Reading the interface of a minibinder for the ATP synthase epsilon chain

The starting design is an 82-residue minibinder that lays two helices and a short strand against the epsilon chain of ATP synthase from Gammaproteobacteria.

Target sequence: MDKCFRLNIVTTETKIYSGDSRKLIVTGVLGELEILYNHTPFLTSLAIGPIWFEDSSGKLNSFIMLGGILEVQPTVSTILGDSVIRADNLDEAAAIEAKANSERIFSKKGSNIDYAKVKNELAVAVAQLRLIRKLKDKR

Starting binder: MSKKKKKKKEISEEEYEQVQRKWRAIYRIVLKYVDRPDDEEPELSKKDRQELRENLRFIKKVAKKHGFPIPLPPADAYEDEQ

Modelled complex:
Amino acid sequence: MDKCFRLNIVTTETKIYSGDSRKLIVTGVLGELEILYNHTPFLTSLAIGPIWFEDSSGKLNSFIMLGGILEVQPTVSTILGDSVIRADNLDEAAAIEAKANSERIFSKKGSNIDYAKVKNELAVAVAQLRLIRKLKDKR
Amino acid sequence: MSKKKKKKKEISEEEYEQVQRKWRAIYRIVLKYVDRPDDEEPELSKKDRQELRENLRFIKKVAKKHGFPIPLPPADAYEDEQ
Repeated sequence: MDKCFRLNIVTTETKIYSGDSRKLIVTGVLGELEILYNHTPFLTSLAIGPIWFEDSSGKLNSFIMLGGILEVQPTVSTILGDSVIRADNLDEAAAIEAKANSERIFSKKGSNIDYAKVKNELAVAVAQLRLIRKLKDKR
Repeated sequence: MSKKKKKKKEISEEEYEQVQRKWRAIYRIVLKYVDRPDDEEPELSKKDRQELRENLRFIKKVAKKHGFPIPLPPADAYEDEQ
């Protein structure tokens, strides 16, 4: 018998998912985290990166989370994120270009460059490419 | 007995209580989304969105300062009648 927990994924603007899940995989600040039913409680920030979850039917779902907070409880996990990029909105060519542009800007030194923003844009592009490649490997 | 270390900074009891309080405030607003039928309107008010952002920013700042998951007490937020 596969045990499910409630999974809530919302942003400050909209609801992304609310339903049962068998497994949640997120990008934590120390690395990838896997959440199953009855996990001990904790709260953590999320890095920019993929979120994977398996719904009660075993279907895999994925998004790019652009930062957020995860609360884990034994039967409910909740993610509040700033925003997400849905898998059907991924564009490999655009992500490659965004990565190259961010790397170019980040490698320069200038008084008018917001390096924190450029670093975040680079992290987003890298996360998108990472997810795109995983989706291609699944065929 | 060998030493266990590798902690950079420990969260203070005051910060821990603030994080819990702020997350509970976030969660009450999240329930407005997830407990409603989809056609009864998921849009949050401007006040709710501002509260989410402010509390999220606070928790992210504390989490970044301490660099680790913040352990929580066992959950009473959802009553599991097991």

All structures here are computed, and each effect on binding is a judgment drawn from a predicted interface, not a measurement. Target residues are marked as such, and all others belong to the binder.

The binder sits mainly on the target's strands. In helix 2, Trp23 lies against target Leu43, Ile69, Thr78 and Leu80 and hydrogen bonds to target Glu71, while Val30 and Tyr33 cover target Val10. In helix 3, Leu52 and Leu56 meet target Leu80, and Arg49 and Arg53 form salt bridges with target Glu13. Further along, Ile70 and Leu72 pair their backbones with target Leu43 and Pro41, respectively.

Each round edits the best design so far, called the reference, and is compared with it.

Q: In round 1, what does Y33F/R49L do?

A: Computed binding stays about level, and the starting design remains the reference. Without a hydroxyl, Phe33 gives up the hydrogen bonds to the backbone of target Glu13 and Thr14, but its ring still covers target Val10 and its backbone bonds to target Lys15. Leu49 loses the salt bridge and stays against target Thr12. These polar links seem dispensable or replaceable.

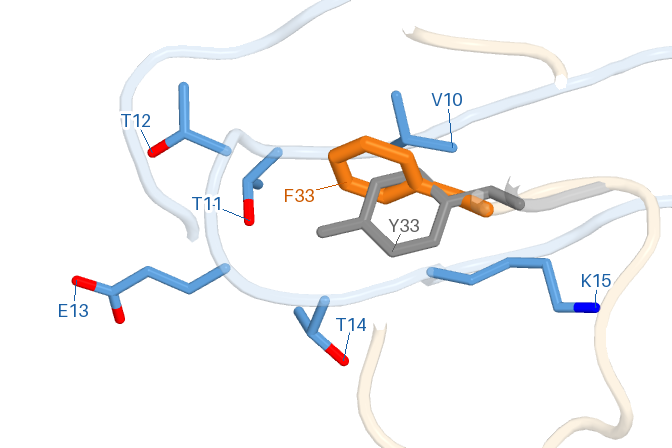
Y33F beside target Val10, Thr12, Glu13, Thr14 and Lys15, with the old side chain gray, the new one orange and target residues blue. Dashes in these pictures mark polar contacts in a single prediction; the text goes by what most predictions agree on, which may be fewer bonds.

Q: How does L56I/L72F fare in round 2?

A: Computed binding goes down sharply, and the edits are dropped. Leu56 in helix 3 rests on target Ile69 and Leu80, and Leu72, just past the strand, fits among target Pro41, Phe42, Leu43 and Glu71. The variant cannot be placed reliably. Branching near the helix backbone or a bulky ring might spoil the fit, but neither is tested alone.

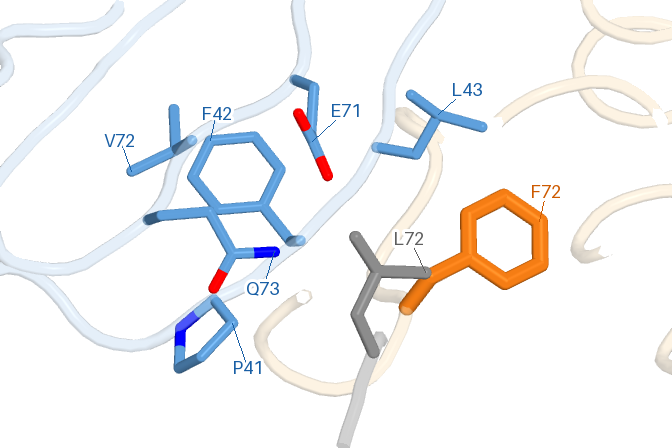
L72F, laid onto the earlier design's pose, near target Pro41, Phe42, Leu43 and Glu71.

Q: What follows from R49Q/P69M in round 3?

A: The pair is predicted to boost binding and becomes the reference. Gln49 rests against target Glu13 without the former salt bridge. In the strand, Met69 touches target Phe42 and Thr44 as proline did, with a longer, more flexible side chain that may suit this surface better. Elsewhere, Leu44 gains a backbone bond to target Glu13, and Ala75 leaves target Gln73. The credit cannot be divided between the edits.

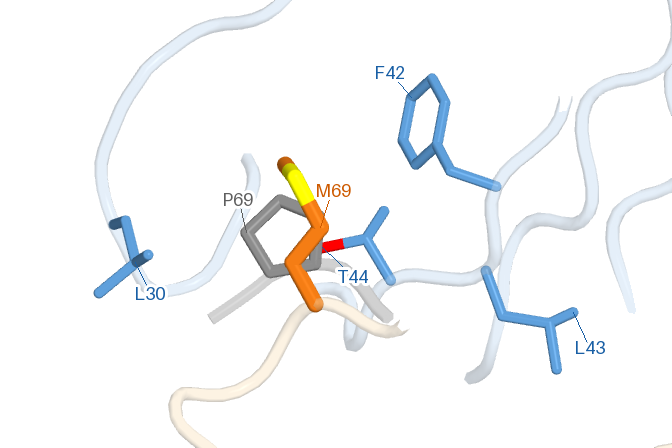
P69M with target Leu30, Phe42, Leu43 and Thr44.

Q: Round 4 brings V30A/G67Y. What happens?

A: These edits are predicted to diminish binding greatly and are discarded. Val30 covers target Val10 in the reference, while Gly67, in a loop, only grazes target Leu30. No dependable arrangement emerges for the variant. Alanine may leave a hydrophobic gap, or the loop may need the backbone freedom of glycine.

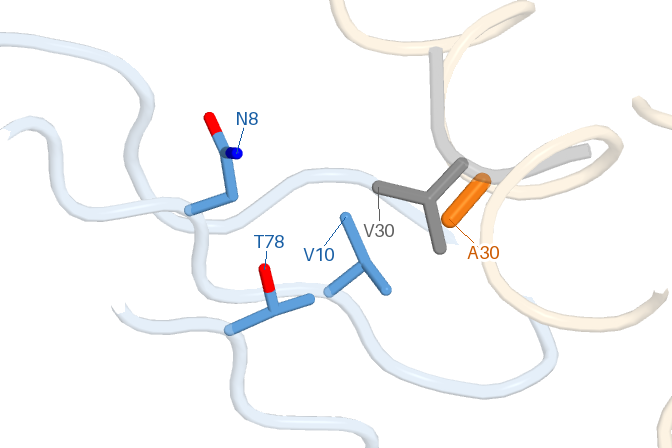
V30A near target Asn8, Val10 and Thr78.

Q: And L52N/G67V in round 5?

A: Computed binding falls steeply, so the reference stands. Leu52 lies on target Thr12 and Leu80, whereas the polar Asn52 merely brushes the threonine. Val67 does reach target Leu30, but neighboring Phe68 loses target Val29, and Lys60 slips off target Gly68 and Ile69. Lost hydrophobic cover and a disturbed loop are both plausible causes.

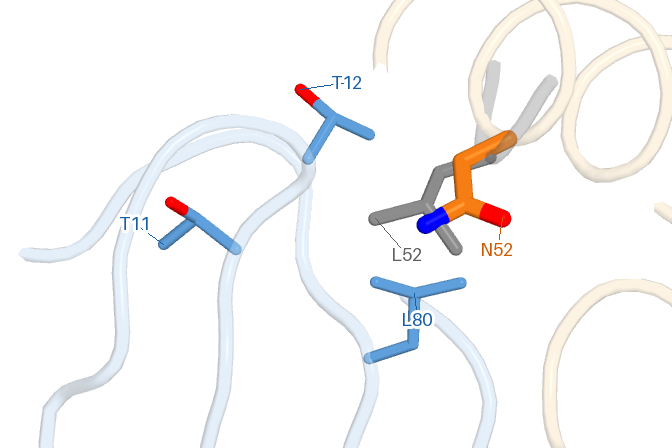
L52N beside target Thr11, Thr12 and Leu80.

Q: Where does V34T/P42E/L44V leave the design in round 6?

A: Computed binding hardly moves, and nothing is carried forward. Thr34, shaped much like valine, keeps its place on target Asn8, Lys15 and Ser18 and adds a backbone hydrogen bond to that serine. In the following loop, Glu42 makes new backbone bonds to target Thr14 and Lys15, and Val44 retains the bond to target Glu13. More hydrogen bonds need not mean a better prediction.

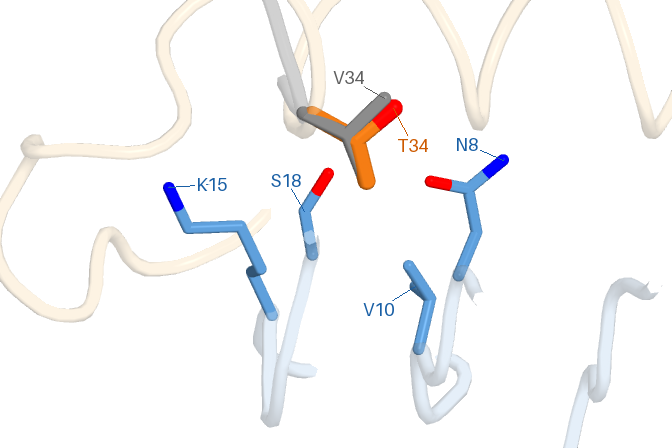
V34T among target Asn8, Val10, Lys15 and Ser18.

Q: What is the effect of Q18E/V30I in round 7?

A: No real change in binding is predicted, and the reference is kept. Position 18 has no lasting contact with the target as either residue. The larger Ile30 still covers target Val10 and also reaches target Thr78, so there appears to be room for it. Meanwhile, Arg53 loses its salt bridge to target Glu13.

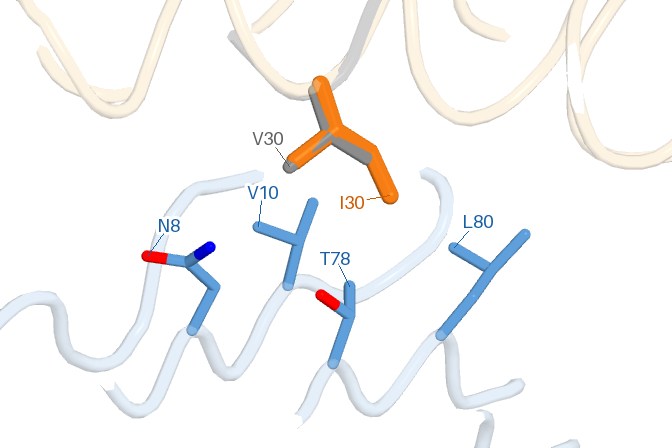
V30I with target Asn8, Val10, Thr78 and Leu80.

Q: How does round 8 turn out with I26L/K60Y/P71N?

A: A large drop in computed binding rules this set out. In the reference, Ile26 touches target Leu80, Lys60 lies along target Gly68 and Ile69 and pairs with target Asp82, and Pro71 skims target Pro41 and Phe42. The variant's placement is too uncertain to interpret. Tyrosine cannot form that salt bridge, but the other edits could matter as much.

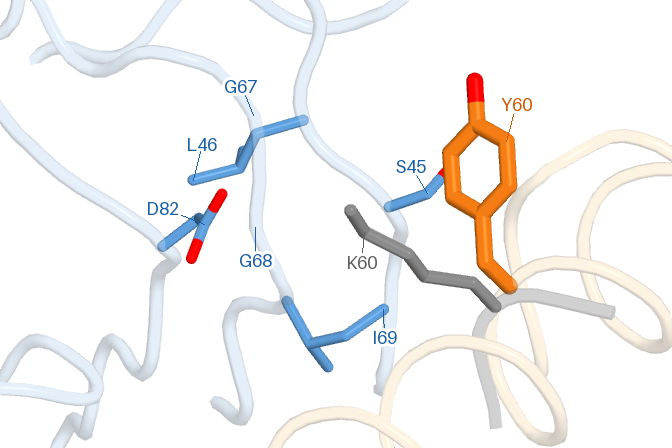
K60Y near target Ser45, Gly68, Ile69 and Asp82.

Q: What comes of V34A/E41Y/A63K in round 9?

A: Computed binding goes down, and the edits are set aside. The short Ala34 scarcely reaches target Asn8, Lys15 and Ser18, and Tyr41 loses the faint contacts of the loop glutamate. Lys63 extends from helix 3 to target Thr44, but backbone bonds from Phe68 to target Ser45 and from Leu72 to target Pro41 disappear. Looser packing and frayed pairing may both contribute.

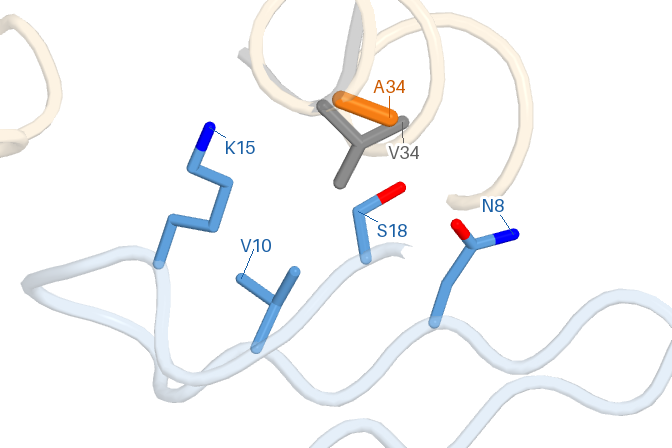
V34A beside target Asn8, Val10, Lys15 and Ser18.

Q: Round 10 tries L44V/A63L/A75K. With what result?

A: Computed binding goes up, and this design becomes the reference. Where alanine hardly reached target Ser45, Leu63 fills in against target Leu43, Thr44 and Ser45. Val44 lets go of target Glu13 and Thr14, and Lys75, previously out of contact, just grazes target Gln73 and Val76. Tyr33 also gains contact with target Val10 and a bond to the backbone of target Thr12. The added hydrophobic bulk at 63 is a tempting explanation, though it is not isolated.

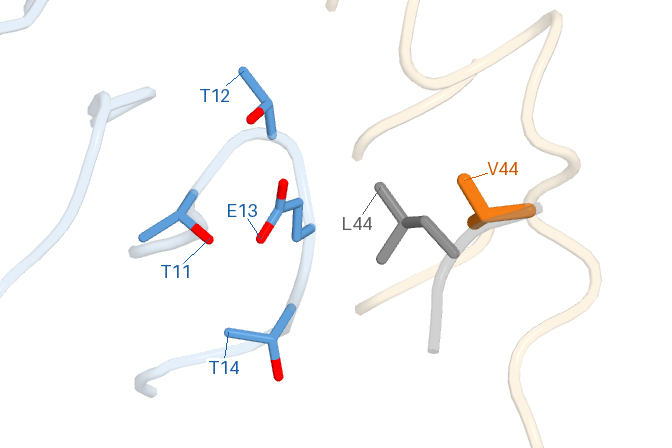
L44V with target Thr11, Thr12, Glu13 and Thr14.

Q: What does L56N/I59M/I70V do in round 11?

A: It is predicted to diminish binding and is not kept. Asn56 hydrogen bonds to target Asp82 and still touches target Leu80, but abandons target Gly68 and Ile69. Met59 stays on target Ile69, and Val70 preserves the backbone pairing with target Leu43. The likeliest reading is that a polar bond poorly repays lost hydrophobic packing at 56.

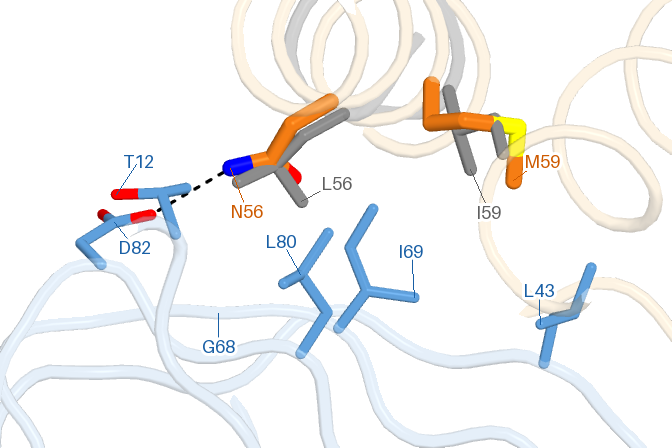
L56N and I59M near target Gly68, Ile69, Leu80 and Asp82.

Q: How does F68G/L72I compare in round 12?

A: Computed binding is essentially unchanged, so the reference holds. Removing the Phe68 ring gives up packing on target Val29, Leu30 and Ser45, yet the loop's backbone bonds to target Thr44 and Ser45 survive. Ile72 stays against target Pro41, Phe42 and Glu71, though it loses target Leu43 and the backbone bond to the proline. Position 68 may contribute mainly through its backbone.

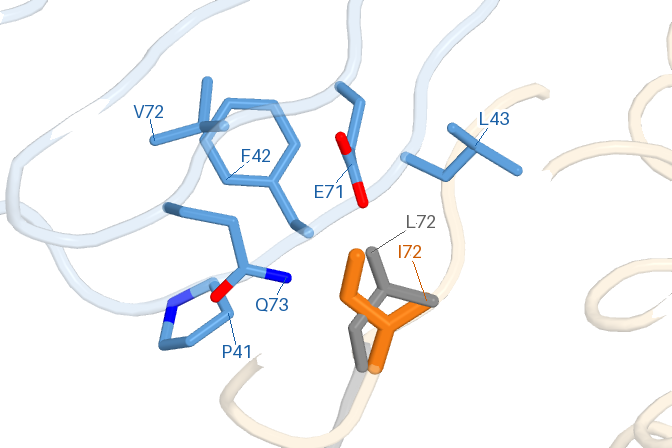
L72I among target Pro41, Phe42, Leu43 and Glu71.

Q: What about F68G/P74E in round 13?

A: The pair leaves predicted binding about where it was and is not adopted. Gly68 again holds the backbone bonds without the ring. Glu74, in the final loop, is nearly as detached as the proline, only skimming target Pro41 and Gln73. With so peripheral a partner edit, the ring looks all the more expendable.

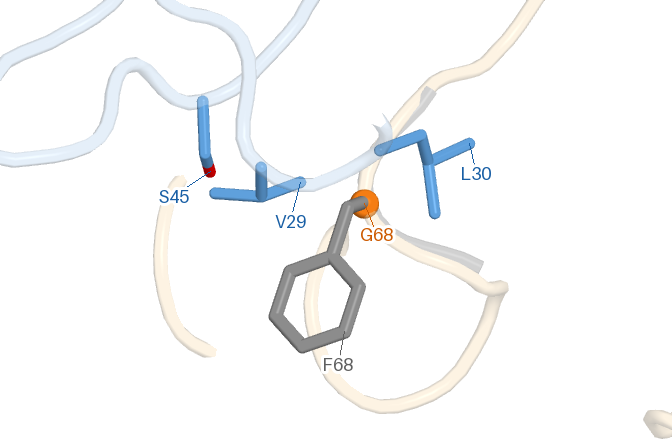
F68G beside target Val29, Leu30 and Ser45.

Q: In round 14, what is the outcome of V34E/R53A/F68L?

A: Computed binding plunges, and the set is rejected. Glu34 trades valine's packing for a salt bridge to target Arg6 and a backbone bond to target Lys15. Ala53 loses the salt bridge to target Glu13 and most contact with target Thr12. Leu68, unlike glycine, fails to hold the backbone bonds to target Thr44 and Ser45. Weakening these separate sites together probably outweighs the new charge pair.

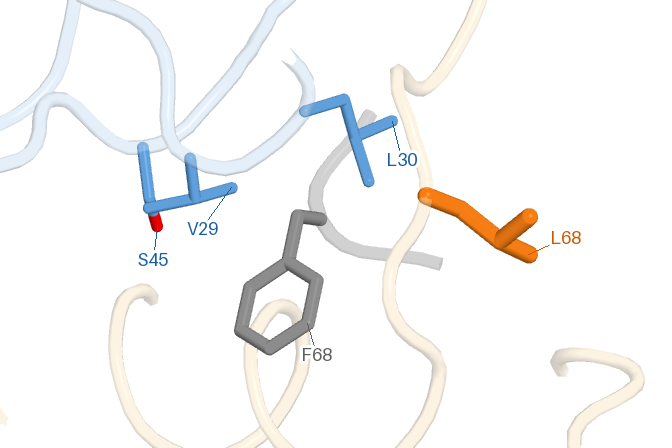
F68L near target Val29, Leu30 and Ser45.

Q: How does Y27R/V34T/K60L perform in round 15?

A: Predicted binding holds steady, leaving the reference in place. In helix 2, Arg27 exchanges tyrosine's contact with target Thr78 for a salt bridge to target Glu71, and Thr34 again packs like valine. Leu60 gives up the salt bridge to target Asp82 but lies on target Ser45 and Ile69. That bridge seems nonessential, although gains and losses may cancel here.

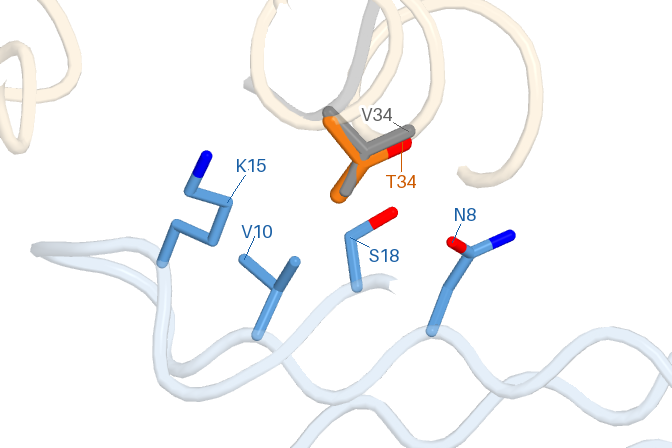
V34T with target Asn8, Val10, Lys15 and Ser18.

Q: What does round 16 show for E40P/L72I?

A: Computed binding neither rises nor falls appreciably, and the edits are left behind. Loop position 40 goes from no stable contact to a glancing one with target Lys15. Ile72 again loses target Leu43, this time keeping its backbone bond to target Pro41. The site appears to accept either aliphatic shape.

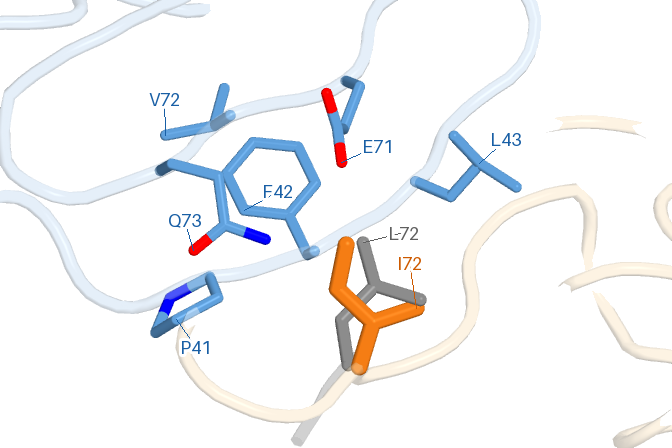
L72I beside target Pro41, Phe42, Leu43 and Glu71.

Q: What happens with V30I/L56M/F68G in round 17?

A: There is little change in computed binding, and the reference stays. Ile30 covers target Val10 and Thr78, as valine now does, and Gly68 keeps the backbone bonds despite shedding the ring. Met56 leaves target Gly68 but spans target Ile69, Leu80 and Asp82. A flexible hydrophobic chain can apparently stand in for leucine.

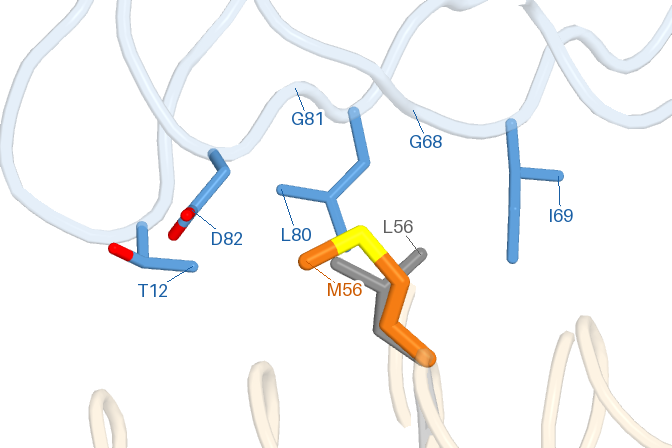
L56M among target Gly68, Ile69, Leu80 and Asp82.

Q: How does Y27E/L56M/P71F fare in round 18?

A: Binding is predicted to be much the same, so the edits are not retained. Met56 again covers target Ile69 and Leu80, and Phe71 turns proline's slight contact with target Phe42 into real packing. Glu27 leaves target Thr78 and sits near the like-charged target Glu71. The contacts do not show whether that repulsion is mild or offset.

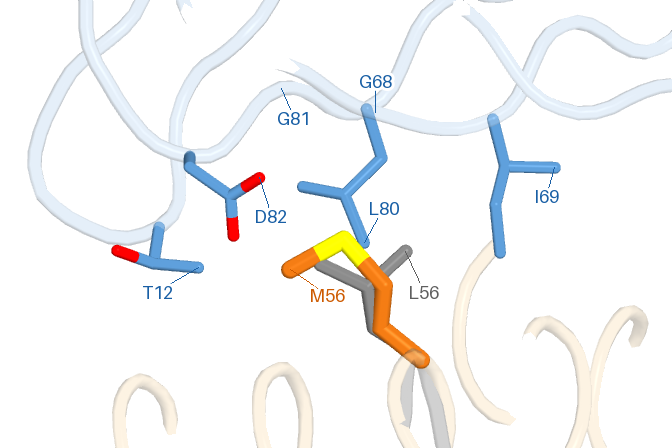
L56M with target Gly68, Ile69, Leu80 and Asp82.

The best design overall comes from round 10 and carries L44V/R49Q/A63L/P69M/A75K. Its interface is predicted with confidence, and its computed binding is far above that of the start.

Final binder: MSKKKKKKKEISEEEYEQVQRKWRAIYRIVLKYVDRPDDEEPEVSKKDQQELRENLRFIKKVLKKHGFMIPLPPKDAYEDEQ

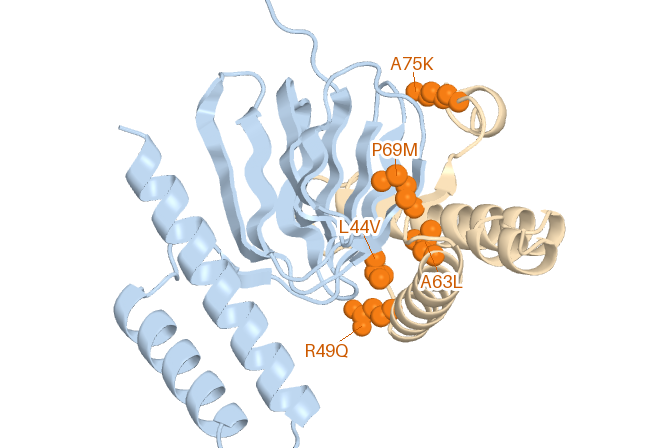
The whole final complex, with the target pale blue, the binder pale orange and side chains that differ from the start as orange spheres.

For this target, the predictions favor broad hydrophobic cover of Val10, Leu43, Ile69 and Leu80 on its strands. The binder supplies it through Trp23 and Ile26, Val or Ile at 30, an aromatic ring at 33, Leu52, Leu or Met at 56, and Ile59. Trp23 is never edited, so its role rests on contacts alone. Position 34 suits a compact branched side chain, Val or Thr. Leu63 and Met69, both near target Thr44, each arrive in an improving set.

The predictions also favor keeping the backbone pairing of positions 68, 70 and 72 with target Ser45, Leu43 and Pro41, with Phe or Gly at 68 and Leu or Ile at 72. Individual salt bridges look more negotiable. The edits to avoid are Ala at 30, Ala or Glu at 34, Asn at 52 or 56, Leu at 68, replacements for Gly67, and the pairing of Ile56 with Phe72. Each warning comes from combined edits, so it identifies suspects without proving a cause.